# Minibinder replacements against 8-oxo-dGTP diphosphatase

The target was 8-oxo-dGTP diphosphatase from Micrococcales.

Target sequence: MLVRAGCVILVHRSPSRARYPNFWDFPGGHLEPGERGGQALVRELREELNVQITAPAGQAILTRQNAEMFQEVWLVEKFDGDSVNAAPDEHNATGWFGLEEAISLNLADSNYTALFTQFLA

Starting binder sequence: NPRRRALVIRVRLKAPGRKPVDFTNTVPLDERGEADEAVRQRVLAELRQHVLDQMRRLGLGPDEVDVEIRETV

The two are predicted to dock like this:
């Protein structure tokens, strides 16, 4: 969860995606072999948004497990670079949203609204 | 830079009393620094659709908003 000035950046999953097409989601992706969660986040944000971060320390702000996957969401408040859609094969837009605007979105996970309420207020 | 330059298109939705909402995408540039016009128009149409969808979600009519488009290399 990349935050600046009370807004969050989200990515819109392309209609051609197999999972969650046409949903707004956090930028990120799967671990690669030998990666830790913080390292994967650094790589994914560069690949998807062309931004640089320091790998976050401490605990994820959301941990979710389902039958196929284990998900972590991390809070990031400092980054370098101007965000762009750097992964147009995966996403057909990026967007910056304040609290009310983010909550209104067609989100990949409804549990994201609690995070927006907590960290964008 | 990325391996090649890109045209960055931003469509901004503004409404009184609300934070602006930005929708952004990129269009690849060719070796001469030109965007394919068909690709550019498709990207613009997609971003405008995101704006329309956001207006619907927020209950905003066309007379309540201002939409700004910016293109940068």
């Amino acid at each position: 969860m990349l935050v600046r000035a009370g807004c969050v950046i989200l990515v819109h999953r392309s209609p051609s995606r197999a999972r969650y097409p046409n949903f707004w989601d956090f930028p990120g992706g799967h671990l690669e072999p030998g990666e830790r969660g913080g390292q994967a986040l650094v790589r994914e944000l560069r690949e998807e948004l062309n931004v640089q971060i320091t790998a976050p320390a401490g605990q994820a702000i959301l941990t979710r497990q389902n039958a196929e996957m284990f998900q972590e969401v991390w809070l990031v408040e400092k980054f370098d670079g101007d965000s762009v859609n750097a992964a147009p094969d995966e996403h057909n837009a990026t967007g910056w949203f304040g609290l009310e605007e983010a909550i209104s979105l067609n989100l990949a996970d409804s549990n994201y609204t609690a995070l927006f309420t907590q960290f964008l207020a | 830079n990325p391996r090649r330059r890109a045209l960055v298109i931003r469509v901004r939705l503004k409404a009184p009393g609300r934070k602006p909402v930005d929708f952004t995408n990129t269009v690849p540039l060719d070796e001469r620094g030109e965007a394919d016009e068909a690709v550019r128009q498709r990207v613009l149409a997609e971003l405008r659709q995101h704006v329309l969808d956001q207006m619907r979600r927020l209950g905003l009519g066309p007379d309540e908003v201002d939409v700004e488009i910016r293109e940068t290399v």

All structures and changes in binding were computed predictions, and none was checked by experiment.

## Round 1: p.Arg18Asn + p.Asn25Leu

The pair under evaluation was p.Arg18Asn + p.Asn25Leu, and it gave a far looser predicted binder than the template (the best design so far, here the starting one). Binder loop residue Arg18 had formed a salt bridge with target Glu100. Asn25, on the binder's second strand, had hydrogen-bonded to target Asn85 and the backbone of Asn92. The variant could not be placed reliably on the target, and this round alone could not apportion the loss.

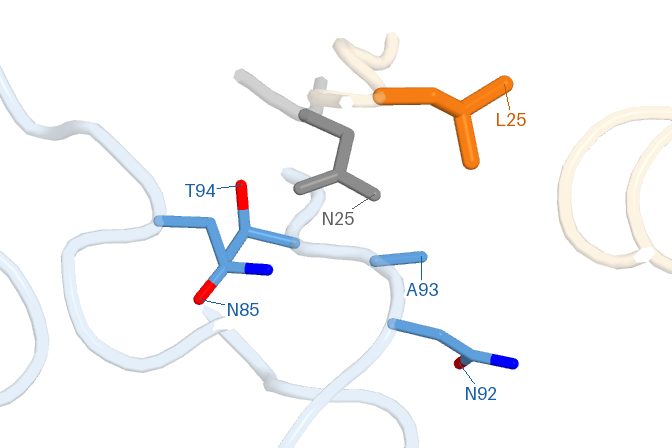
The p.Asn25Leu site, with the old side chain in gray, the new one in orange and target Asn85, Asn92, Ala93 and Thr94 in blue. Dashes in these pictures mark polar contacts in a single prediction; the text goes by what most predictions agree on, which may be fewer bonds.

## Round 2: p.Gln54Pro

With p.Gln54Pro applied, predicted binding was greatly reduced. Gln54, in the binder's first helix, had hydrogen-bonded to target Ser104, and the variant yielded no dependable complex. Proline lacks both a polar side chain and a backbone NH, so it may have removed that bond and distorted the helix.

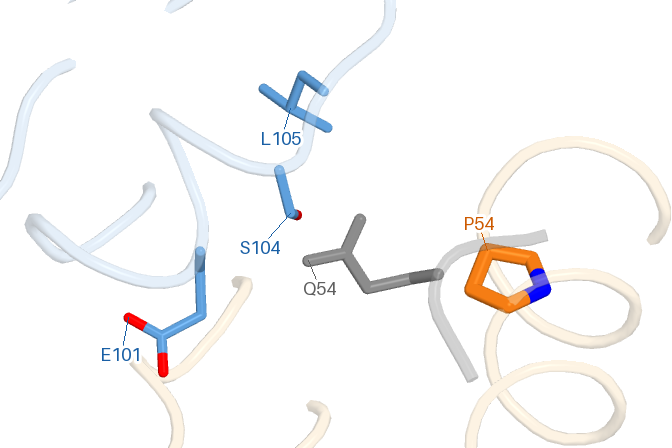
The p.Gln54Pro variant laid onto the template's pose, beside target Glu101, Ser104 and Leu105.

## Round 3: p.Gln54Lys + p.Leu58Tyr

With p.Gln54Lys + p.Leu58Tyr, the binder was expected to bind less tightly. On its first helix, Lys54 kept the bond to target Ser104, added one to the Glu101 backbone and rested against Leu105. Binder Tyr58, like the leucine before it, only grazed the target.

Elsewhere, binder Val8 left target Val84, binder Arg18 lost its salt bridge, and binder Asp22 lost its backbone pairing with target Trp96. The longer or bulkier side chains may have shifted the binder, though neither was tested alone.

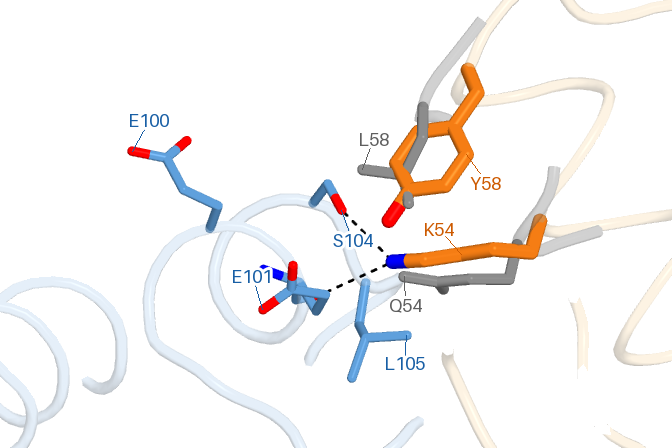
The p.Gln54Lys + p.Leu58Tyr sites with target Glu100, Glu101, Ser104 and Leu105.

## Round 4: p.Glu46Leu

The p.Glu46Leu variant was predicted to engage the target about as strongly as the template did. Glu46, in the binder's first helix, had only brushed target Asn92, whereas leucine settled against it. A nonpolar contact with this polar residue apparently added little, and the replacement was not kept.

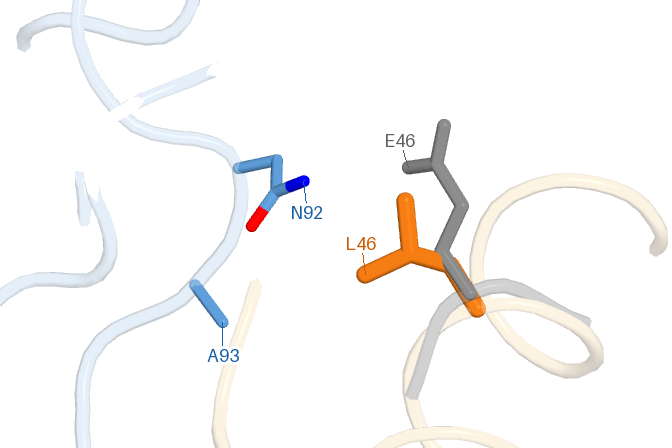
The p.Glu46Leu site with target Asn92 and Ala93.

## Round 5: p.Thr26Tyr

Introduced into the template, p.Thr26Tyr produced a large loss in computed binding. Thr26, on the binder's second strand, had hydrogen-bonded to the backbone of target Asn85. No trustworthy arrangement emerged for the variant. Tyrosine also has a hydroxyl, but its ring probably held that group too far out to replace threonine's.

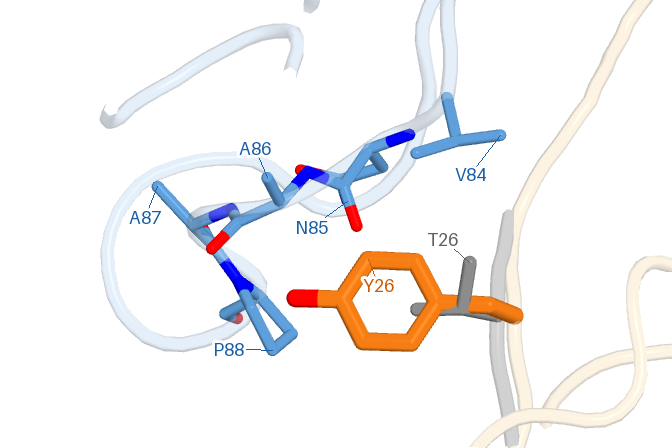
The p.Thr26Tyr variant laid onto the template's pose, beside target Val84 through Pro88.

## Round 6: p.His50Arg

Basically, p.His50Arg pushed predicted binding far downward. From the binder's first helix, His50 had nestled against target His12, Trp24 and Ala93 while hydrogen-bonding to Asn92. The variant's position on the target was uncertain. A compact ring plausibly suited this partly aromatic site better than a long, charged chain.

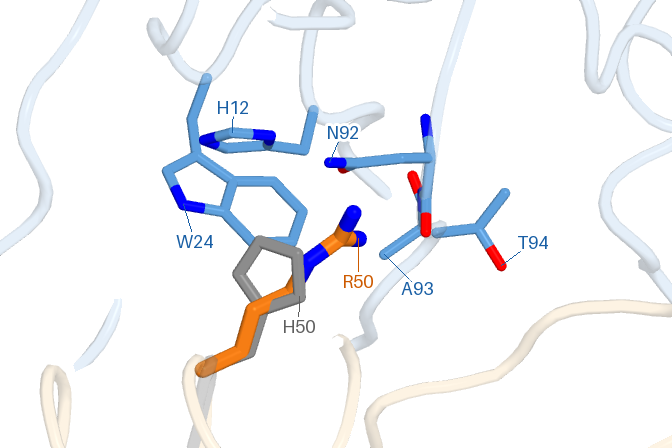
The p.His50Arg variant laid onto the template's pose, beside target His12, Trp24, Asn92, Ala93 and Thr94.

## Round 7: p.Asn25Leu

It was p.Asn25Leu alone that was evaluated, and the result was a far looser predicted binder, with no reliable placement. Leucine resembles asparagine in size but cannot supply its side-chain hydrogen bonds to target Asn85 and the Asn92 backbone, which likely explained the loss. This replacement was enough to account for round 1, leaving the effect of p.Arg18Asn unknown. The starting design remained the template.

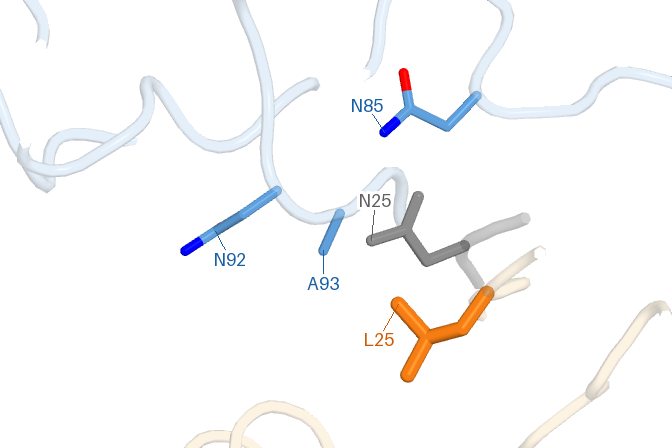
The p.Asn25Leu variant laid onto the template's pose, beside target Asn85, Asn92 and Ala93.

## Round 8: p.Arg57Met

With p.Arg57Met applied, modelled binding was enhanced, and the variant became the template. Arg57, in the binder's first helix, had lain against target Ser104 and Leu105. The uncharged methionine kept only the Ser104 contact, and binder His50 lost its contact with target Ala93. These changes did not explain the gain.

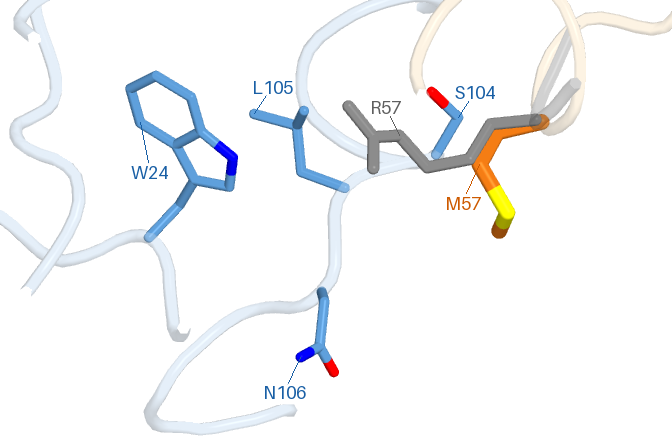
The p.Arg57Met site with target Trp24, Ser104, Leu105 and Asn106.

## Round 9: p.Asp22Leu

With p.Asp22Leu, the binder was expected to bind more tightly, and the replacement was carried forward. Asp22, on the binder's second strand, had held target Trp96 through a backbone-to-backbone hydrogen bond. Leucine preserved that pairing and also leaned on the tryptophan, whose broad ring probably favored a nonpolar neighbor over a carboxylate. Binder Arg10 also gained a hydrogen bond to the backbone of target Ser83.

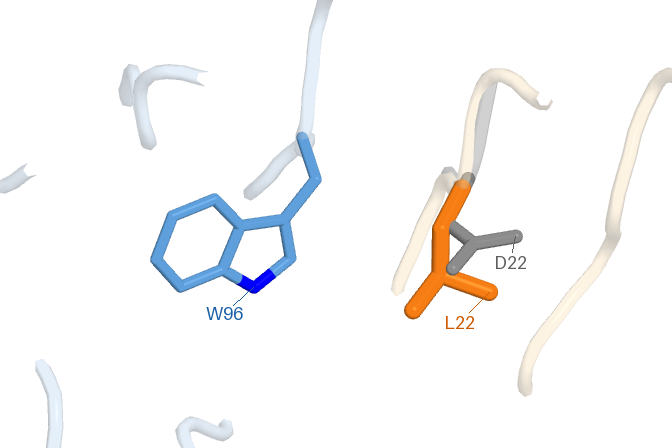
The p.Asp22Leu site with target Trp96.

## Round 10: p.Leu22Asp + p.Leu58Ile

The p.Leu22Asp + p.Leu58Ile variant was computed to engage the target far less strongly than the template did, and was dropped. Restoring aspartate kept the backbone pairing but removed the packing against target Trp96, and binder Arg10 lost its bond to target Ser83. Binder Ile58 touched target Glu101, as Leu58 did in this template. Undoing round 9 presumably cost something, and isoleucine, which suits helices less well than leucine, may have added to the loss.

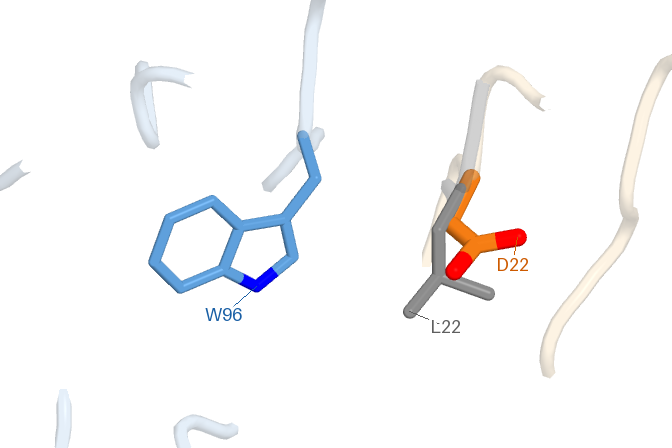
The p.Leu22Asp site with target Trp96.

## Round 11: p.Arg18His + p.Thr24Ser

Introduced together, p.Arg18His + p.Thr24Ser produced a gain in predicted binding, and both entered the template. Binder Arg18 had by then formed its salt bridge with target Glu101. Histidine instead hydrogen-bonded to both Glu100 and Glu101 and lay against Glu100, while the backbone of binder Lys19 gained a bond to target Glu101.

On the binder's second strand, Ser24 kept threonine's backbone pairing with target Thr94, although binder Asn25 stopped packing against target Asn85. The richer loop bonding was a plausible cause, but neither replacement was isolated.

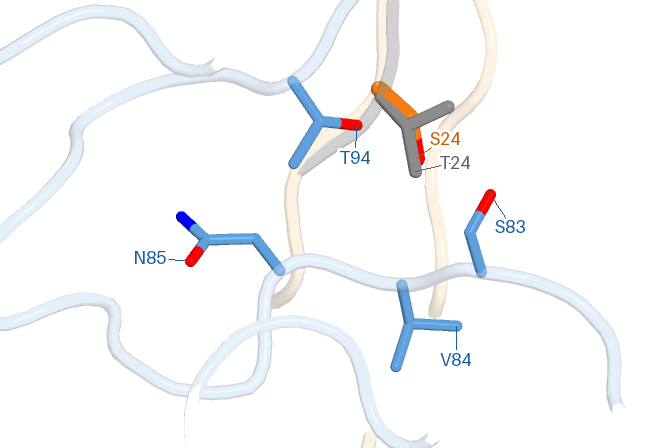
The p.Thr24Ser site with target Ser83, Val84, Asn85 and Thr94.

## Round 12: p.Thr72Ser

Basically, p.Thr72Ser left predicted binding about where it was. Neither residue at this position on the binder's third strand made lasting contact with the target, so losing a methyl group probably mattered little. The template kept Thr72.

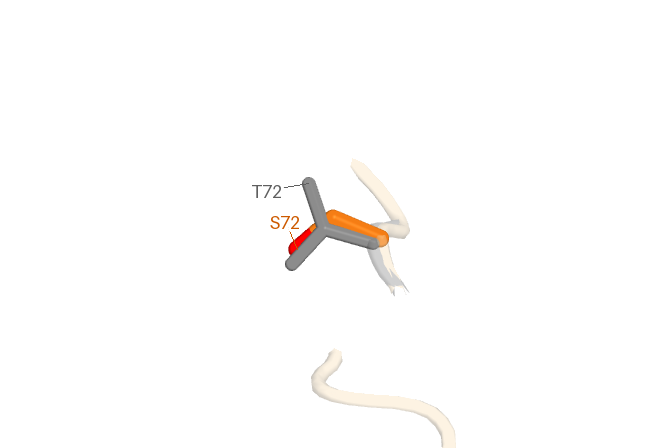
The p.Thr72Ser site, with no target residue close enough to draw.

## Round 13: p.Gln49Ala

The replacement evaluated was p.Gln49Ala, and the resulting binder was predicted to be about as tight as the template. Although next to His50 in the binder's first helix, neither glutamine nor alanine engaged the target consistently, which fitted the neutral result. Gln49 stayed.

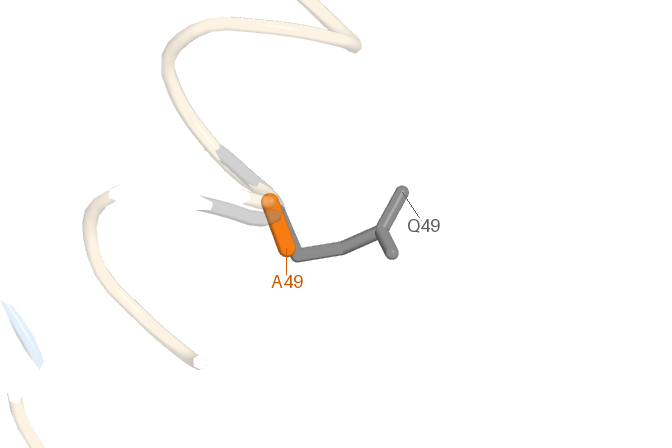
The p.Gln49Ala site, with no target residue near enough to show.

## Round 14: p.Met57Arg

With p.Met57Arg applied, computed binding was roughly maintained, and the template kept methionine. Arginine retained the contact with target Ser104 and regained the one with Leu105. Reversing round 8 thus had no clear cost, suggesting that methionine's advantage depended on the rest of the binder.

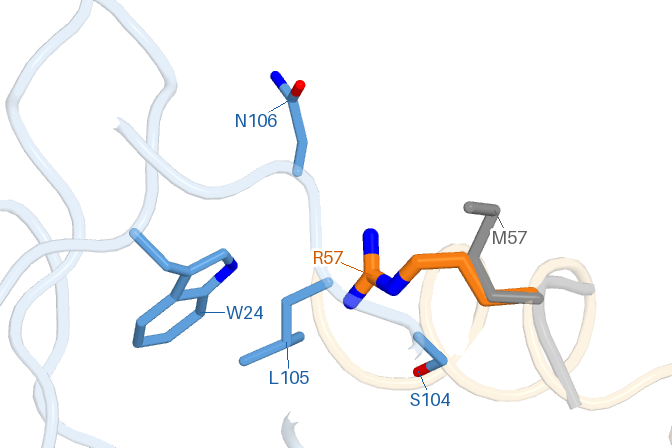
The p.Met57Arg site with target Trp24, Ser104, Leu105 and Asn106.

## Round 15: p.Phe23Ile + p.His50Thr

With p.Phe23Ile + p.His50Thr, the binder was expected to bind less tightly, and neither replacement was kept. Phe23, on the binder's second strand, had pressed against target Trp24 and Phe97, whereas isoleucine only skimmed the surface. Binder Thr50 scarcely reached target Trp24, giving up histidine's packing with His12, Trp24 and Ala93 and its bond to Asn92.

New contacts from binder Ser24 to target Thr94 and binder Gln54 to target Phe97 evidently did not compensate. Removing both rings probably left the area around target Trp24 underfilled.

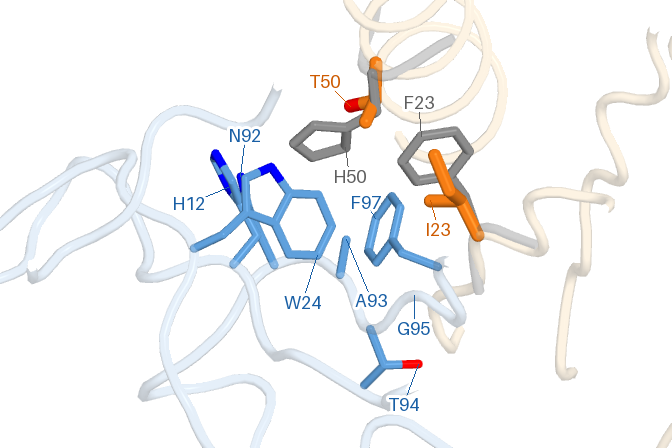
The p.Phe23Ile + p.His50Thr sites with target His12, Trp24, Asn92 through Gly95 and Phe97.

## Round 16: p.Val21Leu

The p.Val21Leu variant was predicted to engage the target less strongly than the template did, so Val21 stayed. Both residues, on the binder's second strand, sat against target Phe97 and Glu101. Binder His18 even gained packing with target Glu101, and binder Lys19 a bond to the backbone of target Gly6. The contacts left the loss unexplained, though valine's smaller size or preference for strands may have mattered.

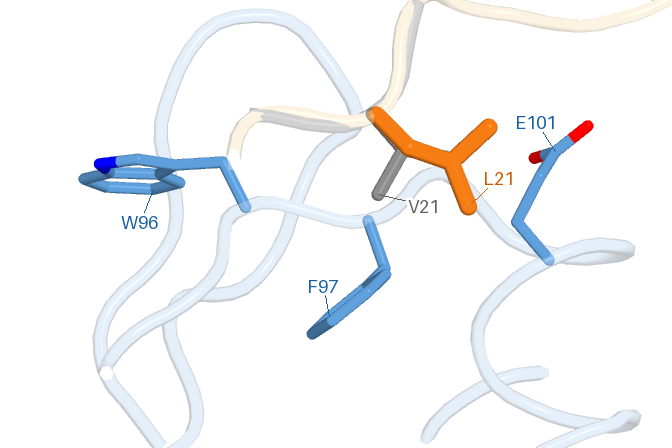
The p.Val21Leu site with target Trp96, Phe97 and Glu101.

## Round 17: p.Phe23Val

Introduced into the template, p.Phe23Val produced little net change in modelled binding and was not adopted. Valine made only glancing contact with target Trp24 and Phe97, where the ring had rested, and binder Met57 left target Ser104. New packing of binder Lys19 against target Cys7, and of binder Gln54 against target Phe97, may have compensated. This tolerance pointed toward p.His50Thr as the likelier cause in round 15, without proving it.

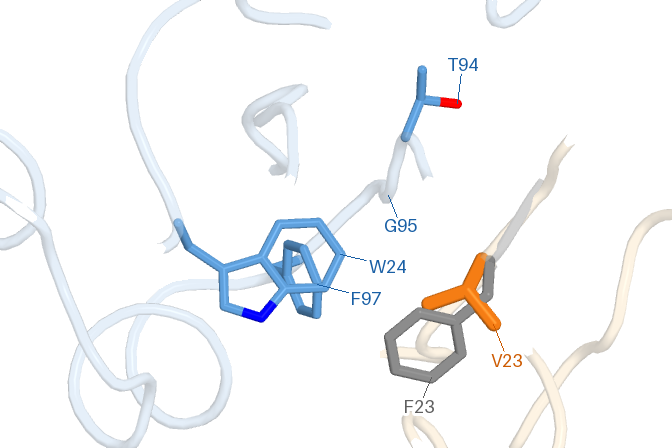
The p.Phe23Val site with target Trp24, Thr94, Gly95 and Phe97.

## The resulting design

The best design came from round 11 and carried p.Arg18His + p.Asp22Leu + p.Thr24Ser + p.Arg57Met. Its predicted binding was far better than the starting design's, and its interface was modelled with confidence.

Final binder sequence: NPRRRALVIRVRLKAPGHKPVLFSNTVPLDERGEADEAVRQRVLAELRQHVLDQMRMLGLGPDEVDVEIRETV

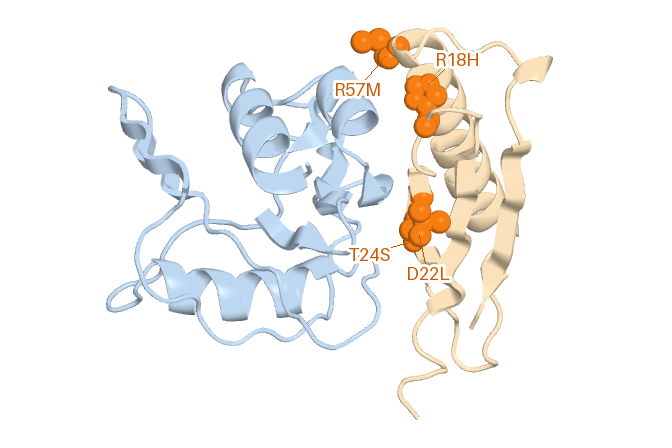
The whole final complex, with the target in pale blue, the binder in pale orange and side chains that differ from the start as orange spheres.

## What the predictions favored

The predictions favored a binder strand paired through its backbone with target Thr94 and Trp96. Along that strand, they preferred valine to leucine at 21, nonpolar leucine at 22 against target Trp96, and short hydrogen-bonding side chains, Asn25 and Thr26, beside target Asn85. An aromatic ring at binder position 23 was dispensable while His50 remained.

On the binder's helix, they favored histidine at 50 against target His12 and Trp24, and glutamine at 54 bonding to target Ser104. Binder position 57 ultimately accepted methionine or arginine, while Leu58 was only ever replaced alongside another residue. In the binder's loop, His18 bonding to target Glu100 and Glu101 was favored in combination with binder Ser24.

The binder changes to avoid were leucine at 21 or 25, aspartate at 22, bulky tyrosine at 26, arginine at 50 and proline at 54, along with the pairs Lys54 with Tyr58 and Ile23 with Thr50. The replacements tried at binder positions 46, 49 and 72, at or beyond the edge of the interface, offered no predicted gain.